Interface mutations in a nanobody designed against maleate isomerase

The starting design was a nanobody (VHH) of 123 residues, modelled against a largely helical face of maleate isomerase from Actinomycetes. Every structure and every effect on binding described here was computed, not measured.

Target sequence: MNRGRVGVIVAPPNPSAEPELTRLLGSRADMHVARFPVRPGLSHADRLEGYNAALYAMTDAFGGLRLNAMVMACSEPRYLLGPDEDREQCADLSEATGVPFASSTLATREALDHARVSDIVLVSPYQPWVTELAERFWKSAGINVTQVVQVRAEHGYSSYAVTPAELISQVELAEPPGDAVLLFTGTGMATLPVLARLTRGNDRTLLTSNLCTAWWALSRATGGHVTLSRVPHRRHTQEQEPRRHTA

Starting nanobody: QVQLVETGGGLVQAGGSLRLSCVASGGTFRIYNVGWFRQAPGKERDFVAGILMGDGFGYYQDSVKGRFTISRDNAKNTVYLQMNSLKPEDTAVYYCKAGPSSLLRRRRFDEVWGRGTLVTVSS

In silico complex, binder last:
Amino acid sequence: MNRGRVGVIVAPPNPSAEPELTRLLGSRADMHVARFPVRPGLSHADRLEGYNAALYAMTDAFGGLRLNAMVMACSEPRYLLGPDEDREQCADLSEATGVPFASSTLATREALDHARVSDIVLVSPYQPWVTELAERFWKSAGINVTQVVQVRAEHGYSSYAVTPAELISQVELAEPPGDAVLLFTGTGMATLPVLARLTRGNDRTLLTSNLCTAWWALSRATGGHVTLSRVPHRRHTQEQEPRRHTA
Amino acid sequence: QVQLVETGGGLVQAGGSLRLSCVASGGTFRIYNVGWFRQAPGKERDFVAGILMGDGFGYYQDSVKGRFTISRDNAKNTVYLQMNSLKPEDTAVYYCKAGPSSLLRRRRFDEVWGRGTLVTVSS
């Protein structure tokens, strides 16, 4: 009964994917991390394209380590590809490595399908042009984006710098519907701290790139059915059922 | 091998317009996106605009949105950047770039860049 192993490929400056995935995987799987190389002097768009171009080589970074699943814990680069190419590259990588492979965007799409979610409020920390790509990506994947909430850190758009308090305040100010499914896009935000607060007193569901990525990876690493973790929210009627509140 | 050639640069007065062209030739791989970048003297290369080649969706850096329009002609393997209401701060060498193919396991994983075309906006 060895714990499954998950290979995680992250962007060098990402401060949140490793801590959040470590917590979400918990004792159910071991995480092994490779970081994309730092390439100085690149523009933001150049860097995103560079991550996509380097991805095959990064899967070699795990060497002879036997993995049950491998993930690219990045969303932004995949928005440049679109959902069909994202899926095709993940399928090609799975075949080439013999290990199930997904990007965070593919993992999120599969989580939405599993949960039968077709409508989302998209919460984006990115610059406007990246946010437009993200919105188009989800629409092209057959997901209705009913509202876009752009969130900012103190000094501009930065998924890495936006705080839980800033997320809470800006999402609340946007007044998403009380039964909305909110998708926090991007693995770079610290989103686990805000999940309970934004679902209190309403029927919202919060999904994050890190939550969906962990769900996808655990489904492959444990060989069993993994329930997508949900933030507790108000129930309309209490049908008797075992508690399933896990994070 | 894919090659990219930019044309259309030149000298223009502030408020004027230019249209840049990026012609792709050679190679048989699919190009998923094409971007325009610029580099002013002493600065890092900055993103300007990009286009998804499949459906023609254009996306723009905030500083050029509303003034610049990116478009494509797939039959000619050409991407255009229409630059209107030009400002002196738009002065730079402009480069086009083709993103990697959908099958990134090929030995040639690097982006393809053009050689650049100079745009000078005088006040």

Residues are numbered sequentially along each chain rather than by an antibody scheme, and belong to the nanobody unless assigned to the target.

In CDR2, Leu52, Phe57 and Tyr59 together covered a hydrophobic patch formed by target Leu80, Trp129 and Leu133, while Asp55 made a salt bridge with target Arg136. In CDR1, Tyr32 rested on target Glu85 and Asn33 hydrogen-bonded to target Glu49. In CDR3, Lys97 paired with target Asp46 and Glu49, and Leu104 and Arg105 lay against target Tyr56. The framework also took part, with Phe37, Phe47 and Trp113 gathered around target Ala45 and Asp46. Each mutant was made from, and compared with, the best design so far, termed the baseline.

(1) The mutant p.Asp55Ser + p.Phe57Leu + p.Leu104Ile ranked far lower than the starting design. Serine removed the charge that had paired with target Arg136, and leucine replaced a ring lying against target Leu133 and Arg136. Isoleucine altered the branching of a side chain that had met target Asn52, Tyr56 and Gln89. The mutant could not be placed reliably on the target, and the loss could not be assigned to any one mutation.

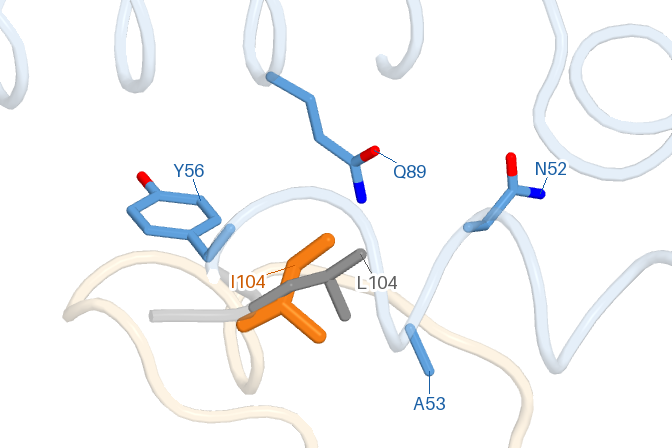
The site of p.Leu104Ile with target Asn52, Ala53, Tyr56 and Gln89; in all close-ups the old side chain is gray, the new one orange and the target's residues blue. These views use one predicted model apiece and draw its polar contacts as dashes; a bond that most other predictions lack is treated as absent in the text.

(2) With p.Phe57Gly + p.Tyr59His + p.Ser101Asn, the nanobody was a much poorer predicted binder. Phe57 and Tyr59 had lain across the target's hydrophobic patch, whereas Ser101 had only grazed target Gln89. No dependable binding arrangement emerged. Since glycine has no side chain and histidine is smaller and more polar than tyrosine, loss of nonpolar packing in CDR2 was a plausible cause.

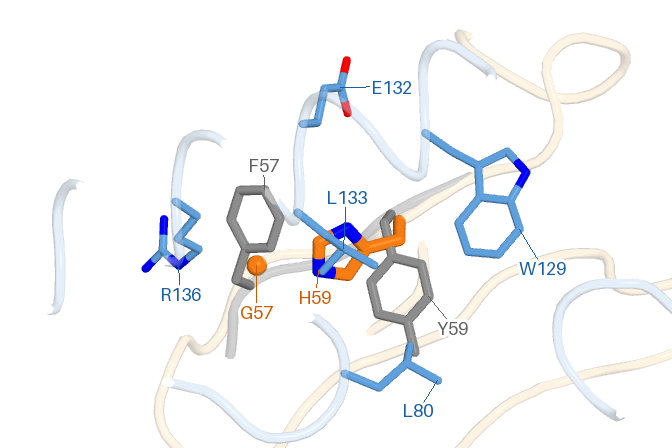
The mutations p.Tyr59His + p.Phe57Gly, laid onto the baseline's pose, with target Leu80, Trp129, Glu132, Leu133 and Arg136.

(3) The combination p.Tyr32Gln + p.Tyr59Ile + p.Leu104Asn came out far behind in the prediction. It removed the ring resting on target Glu85 and the ring over the hydrophobic patch, and put a polar amide where leucine had packed against target Tyr56. Each CDR was thus altered at a point of contact, and with the mutant's position uncertain, the effects could not be separated.

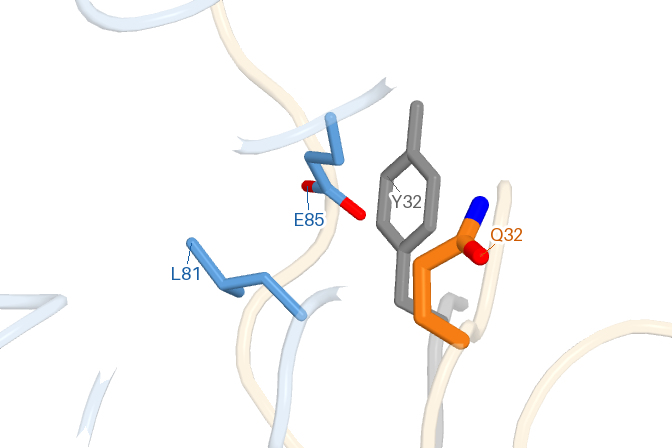
The site of p.Tyr32Gln beside target Leu81 and Glu85.

(4) The mutant p.Tyr32Asn + p.Arg108Glu + p.Phe109Tyr ranked far higher and became the baseline. Asn32 kept the contact with target Glu85, and Tyr109 packed against target Ala53, which phenylalanine had only brushed. Elsewhere, Phe57 gained contact with target Glu132. Position 108 had no consistent partner on the target before or after, so the contacts did not explain what its charge reversal contributed. A closer fit of CDR3 may have helped, although none of these mutations was tested alone.

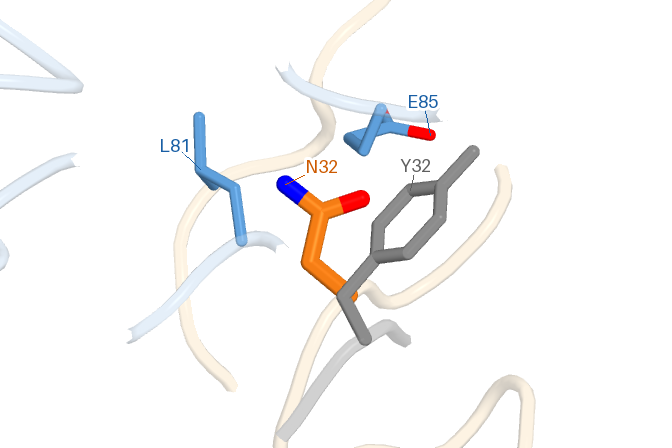
The site of p.Tyr32Asn beside target Leu81 and Glu85.

(5) Together, p.Asn33Asp + p.Leu52Met + p.Tyr59Ala were expected to hurt binding severely. Asn33 had hydrogen-bonded to target Glu49, which an aspartate would tend to repel. Alanine removed the ring that had spanned target Leu80, Trp129 and Leu133, and the more flexible methionine replaced a leucine in contact with target Leu133. Repulsion and lost packing were both reasonable explanations, but the modelled complex was too uncertain to distinguish them.

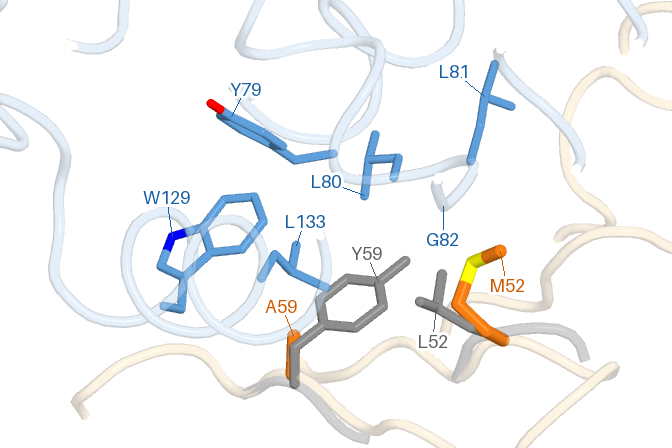
The mutations p.Tyr59Ala + p.Leu52Met, laid onto the baseline's pose, with target Tyr79, Leu80, Leu81, Gly82, Trp129 and Leu133.

(6) The mutant p.Asp55Asn + p.Leu104Tyr + p.Arg107Ile ranked lower than the baseline. The salt bridge at position 55 gave way to slight contact with target Arg136 and Ser140. Tyr104 merely skimmed target Tyr56, as Leu104 did in this baseline, and Ile107 lost the arginine's marginal contact with target Asp60. Meanwhile, Ser102 gained a backbone hydrogen bond to target Gln89 and Leu103 settled against target Glu85, gains that apparently did not make up for the losses.

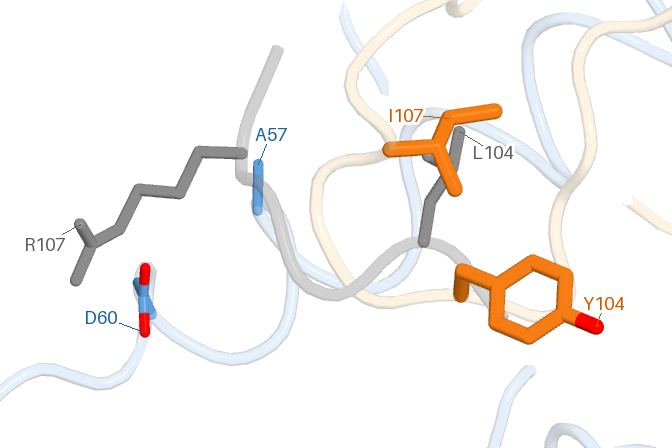
The sites of p.Leu104Tyr + p.Arg107Ile with target Ala57 and Asp60.

(7) On its own, p.Asp55Asn gave a far poorer predicted binder. The baseline had held Asp55 against target Arg136, whereas the mutant had no reliable placement. Asparagine is nearly the same size as aspartate but neutral, which suggested that the charge was what mattered. The milder decline of mutant 6 implied that its other mutations had partly compensated.

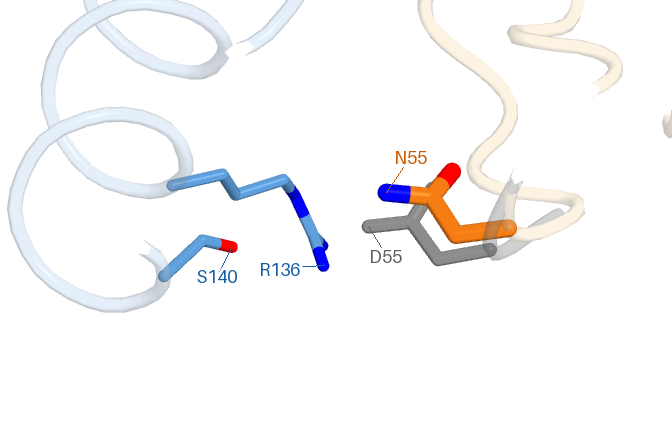
The site of p.Asp55Asn with target Arg136 and Ser140.

(8) The prediction put p.Asp55Leu + p.Leu104Ile + p.Arg107Lys far behind the baseline. The mutations at 104 and 107 were conservative and affected residues only lightly in contact with target Tyr56 and Asp60, respectively. Leu55, by contrast, offered no charge or side-chain hydrogen bond to target Arg136. That made it the likeliest cause, although no trustworthy structure was obtained.

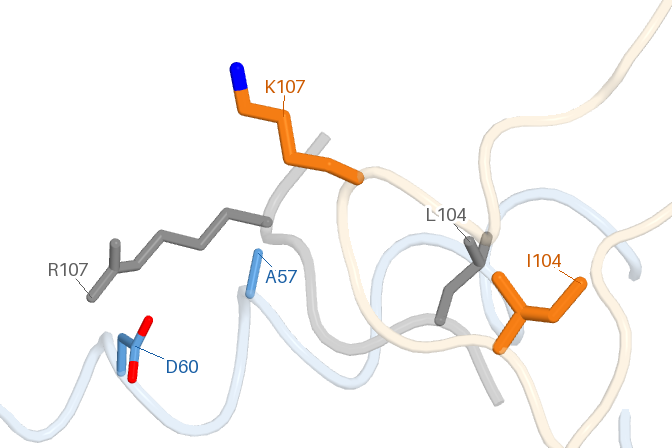
The sites of p.Leu104Ile + p.Arg107Lys with target Ala57 and Asp60.

(9) The single mutation p.Ser102Thr gave a better predicted binder and was carried into the baseline. Serine had scarcely reached target Glu85. Threonine hydrogen-bonded to that residue, packed against target Asn52 and made a backbone hydrogen bond to target Gln89. It retains the hydroxyl of serine while adding a methyl group, which probably supplied packing surface and restricted the loop to a shape suited to these bonds.

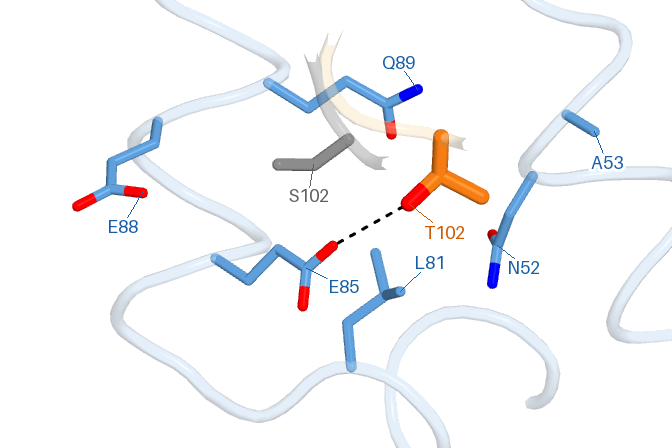
The site of p.Ser102Thr among target Asn52, Ala53, Leu81, Glu85, Glu88 and Gln89.

(10) The single mutation p.Tyr59Ile ranked far lower than the baseline. Tyrosine had contacted target Leu80, Trp129 and Leu133, and without it the nanobody found no convincing position. Hydrophobicity alone therefore seemed insufficient here. A short, branched side chain presumably could not match the reach and flat face of the aromatic ring.

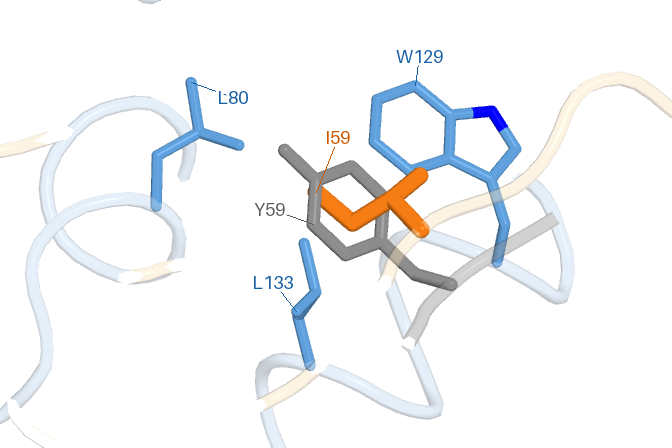
The site of p.Tyr59Ile with target Leu80, Trp129 and Leu133.

(11) The mutations p.Asp55Gln + p.Phe57Ser + p.Arg107Trp were expected to hurt binding greatly. Target Arg136 was deprived of both its acidic partner and the neighbouring ring, which had also covered target Glu132 and Leu133. Tryptophan added bulk where arginine had just reached target Ala53. The new contacts could not be established, but the outcome agreed with the earlier sensitivity of CDR2.

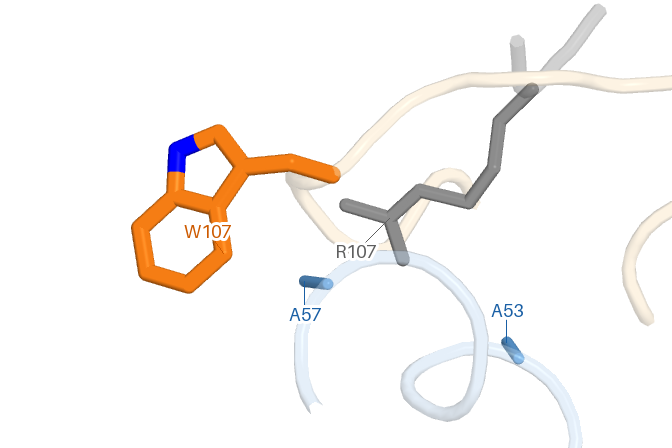
The mutation p.Arg107Trp, laid onto the baseline's pose, with target Ala53 and Ala57.

(12) Introduced into the baseline containing Thr102, p.Asp55Asn came out far behind in the prediction. This time the complex could be interpreted: Asn55 made no lasting contact with the target, and Leu52 also lost its packing against target Arg136. The salt bridge may therefore have helped to hold nearby CDR2 residues in place, a role for which Thr102 did not appear to substitute.

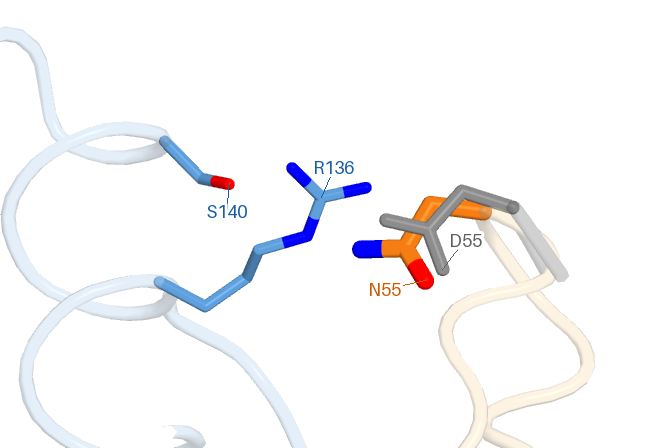
The site of p.Asp55Asn, drawn with target Arg136 and Ser140.

(13) The mutant p.Phe57Tyr + p.Thr102His + p.Arg105Phe was a much poorer predicted binder. Tyr57 stayed on target Leu133 and Arg136 but left target Glu132, and His102 lay against target Glu85 without threonine's hydrogen bonds. Arg105 had formed salt bridges with target Asp92 and Glu95 and packed against target Tyr56 and Ala96, whereas Phe105 only grazed that tyrosine. Leu52 also lost its packing on target Leu80, Leu133 and Arg136. Giving up polar bonds to an acidic surface probably contributed, though the losses were too widespread to single out one mutation.

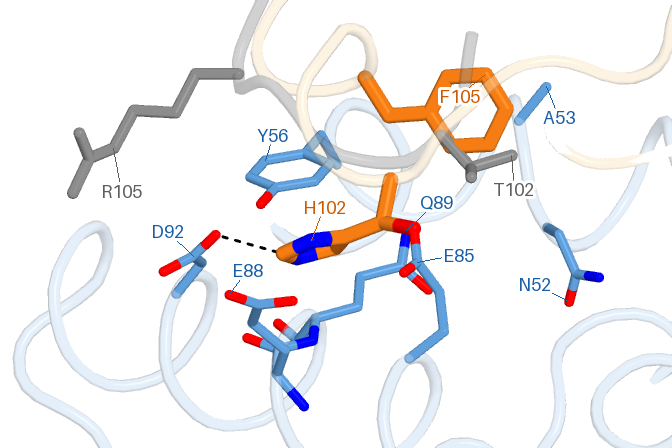
The sites of p.Thr102His + p.Arg105Phe with target Asn52, Ala53, Tyr56, Glu85, Glu88, Gln89 and Asp92.

(14) The combination p.Gly54Lys + p.Pro100Val + p.Ser101Thr came out far ahead in the prediction and became the baseline. Where glycine had made no stable contact, Lys54 formed salt bridges with target Asp84 and Glu85. Val100 gave up proline's packing on target Ala53, and Thr101 lightly touched target Leu81 and Glu88. The nanobody also shifted on the target. Asn33 now hydrogen-bonded to the backbone of target Leu80, Glu44 met target Gly41, Lys97 exchanged its salt bridge with target Glu49 for packing, and Thr102 left target Asn52. A long, positive side chain reaching neighbouring acids was an attractive explanation, but removing the proline may also have let CDR3 settle differently.

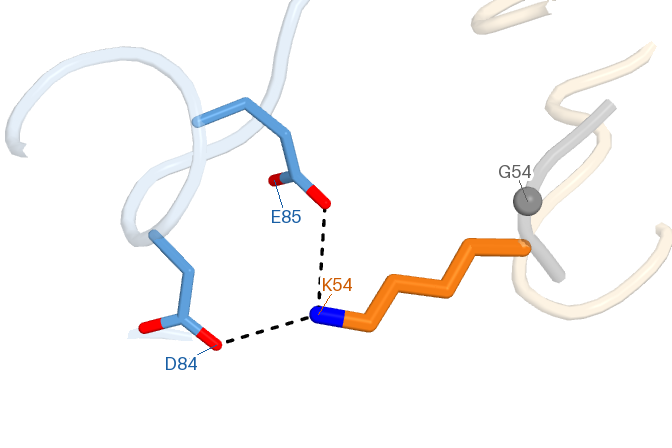
The site of p.Gly54Lys with target Asp84 and Glu85.

(15) With p.Arg30His + p.Asn32Trp + p.Asn33Asp, the design ranked far lower. His30 lost the arginine's salt bridge with target Glu88, and Trp32 lay on target Glu85, whereas asparagine had met target Leu81. Asp33 lost the hydrogen bond to the backbone of target Leu80 and sat near the like charge of target Glu49. Although Lys97 gained polar bonds to target Asp46 and Glu49, Tyr59 parted from target Leu80, and Arg106 from target Tyr56 and Asp92. A more negative CDR1 probably suited this acidic surface poorly.

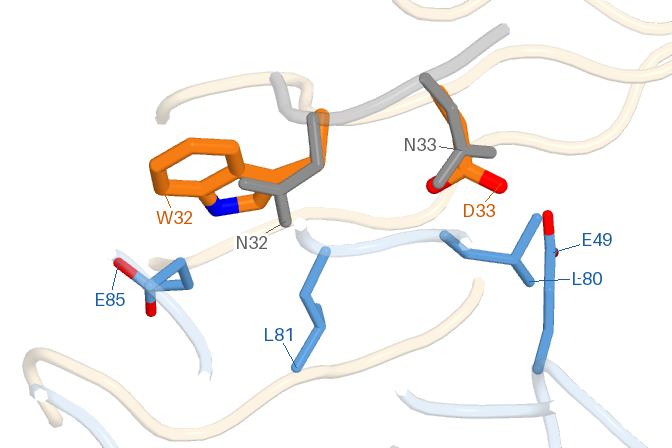
The sites of p.Asn32Trp + p.Asn33Asp with target Glu49, Leu80, Leu81 and Glu85.

The best design overall was mutant 14, which ranked far higher than the start and had a confidently predicted interface. It carried p.Tyr32Asn + p.Gly54Lys + p.Pro100Val + p.Ser101Thr + p.Ser102Thr + p.Arg108Glu + p.Phe109Tyr.

Final nanobody: QVQLVETGGGLVQAGGSLRLSCVASGGTFRINNVGWFRQAPGKERDFVAGILMKDGFGYYQDSVKGRFTISRDNAKNTVYLQMNSLKPEDTAVYYCKAGVTTLLRRREYDEVWGRGTLVTVSS

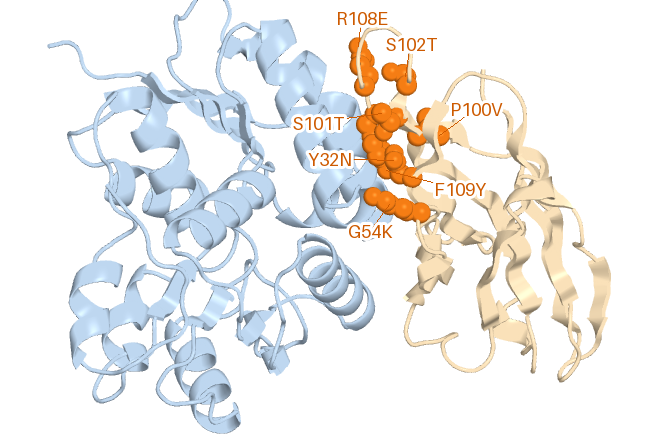
The whole final complex, with the target in pale blue, the nanobody in pale orange and the side chains that differ from the start as orange spheres.

The predictions favored, most clearly, an aspartate at 55 opposite target Arg136 and a tyrosine at 59 over target Leu80, Trp129 and Leu133. Both were supported by single mutations, and Leu52 and Phe57 completed the packing around them. Threonine was favored over serine at 102, although its contacts did not persist after the nanobody shifted. In the final model, Tyr109 hydrogen-bonded to target Glu49 and packed against target Asn52, Ala53 and Leu81, while the untested framework aromatics still covered target Ala45 and Asp46.

Around this core, the favored design met the target's acids with basic side chains: Lys54 at target Asp84 and Glu85, Arg30 and Arg107 at target Glu88, Arg106 at target Asp92, Arg45 and Lys97 at target Asp46, and Lys65 at target Glu132. These pairings were seen in the model but not tested individually. The predictions disfavored neutral residues at 55 and smaller side chains at 59. On the weaker evidence of combined mutations, they also argued against replacing Phe57, placing an acid at 33, or removing arginines that paired with the target's acidic helices.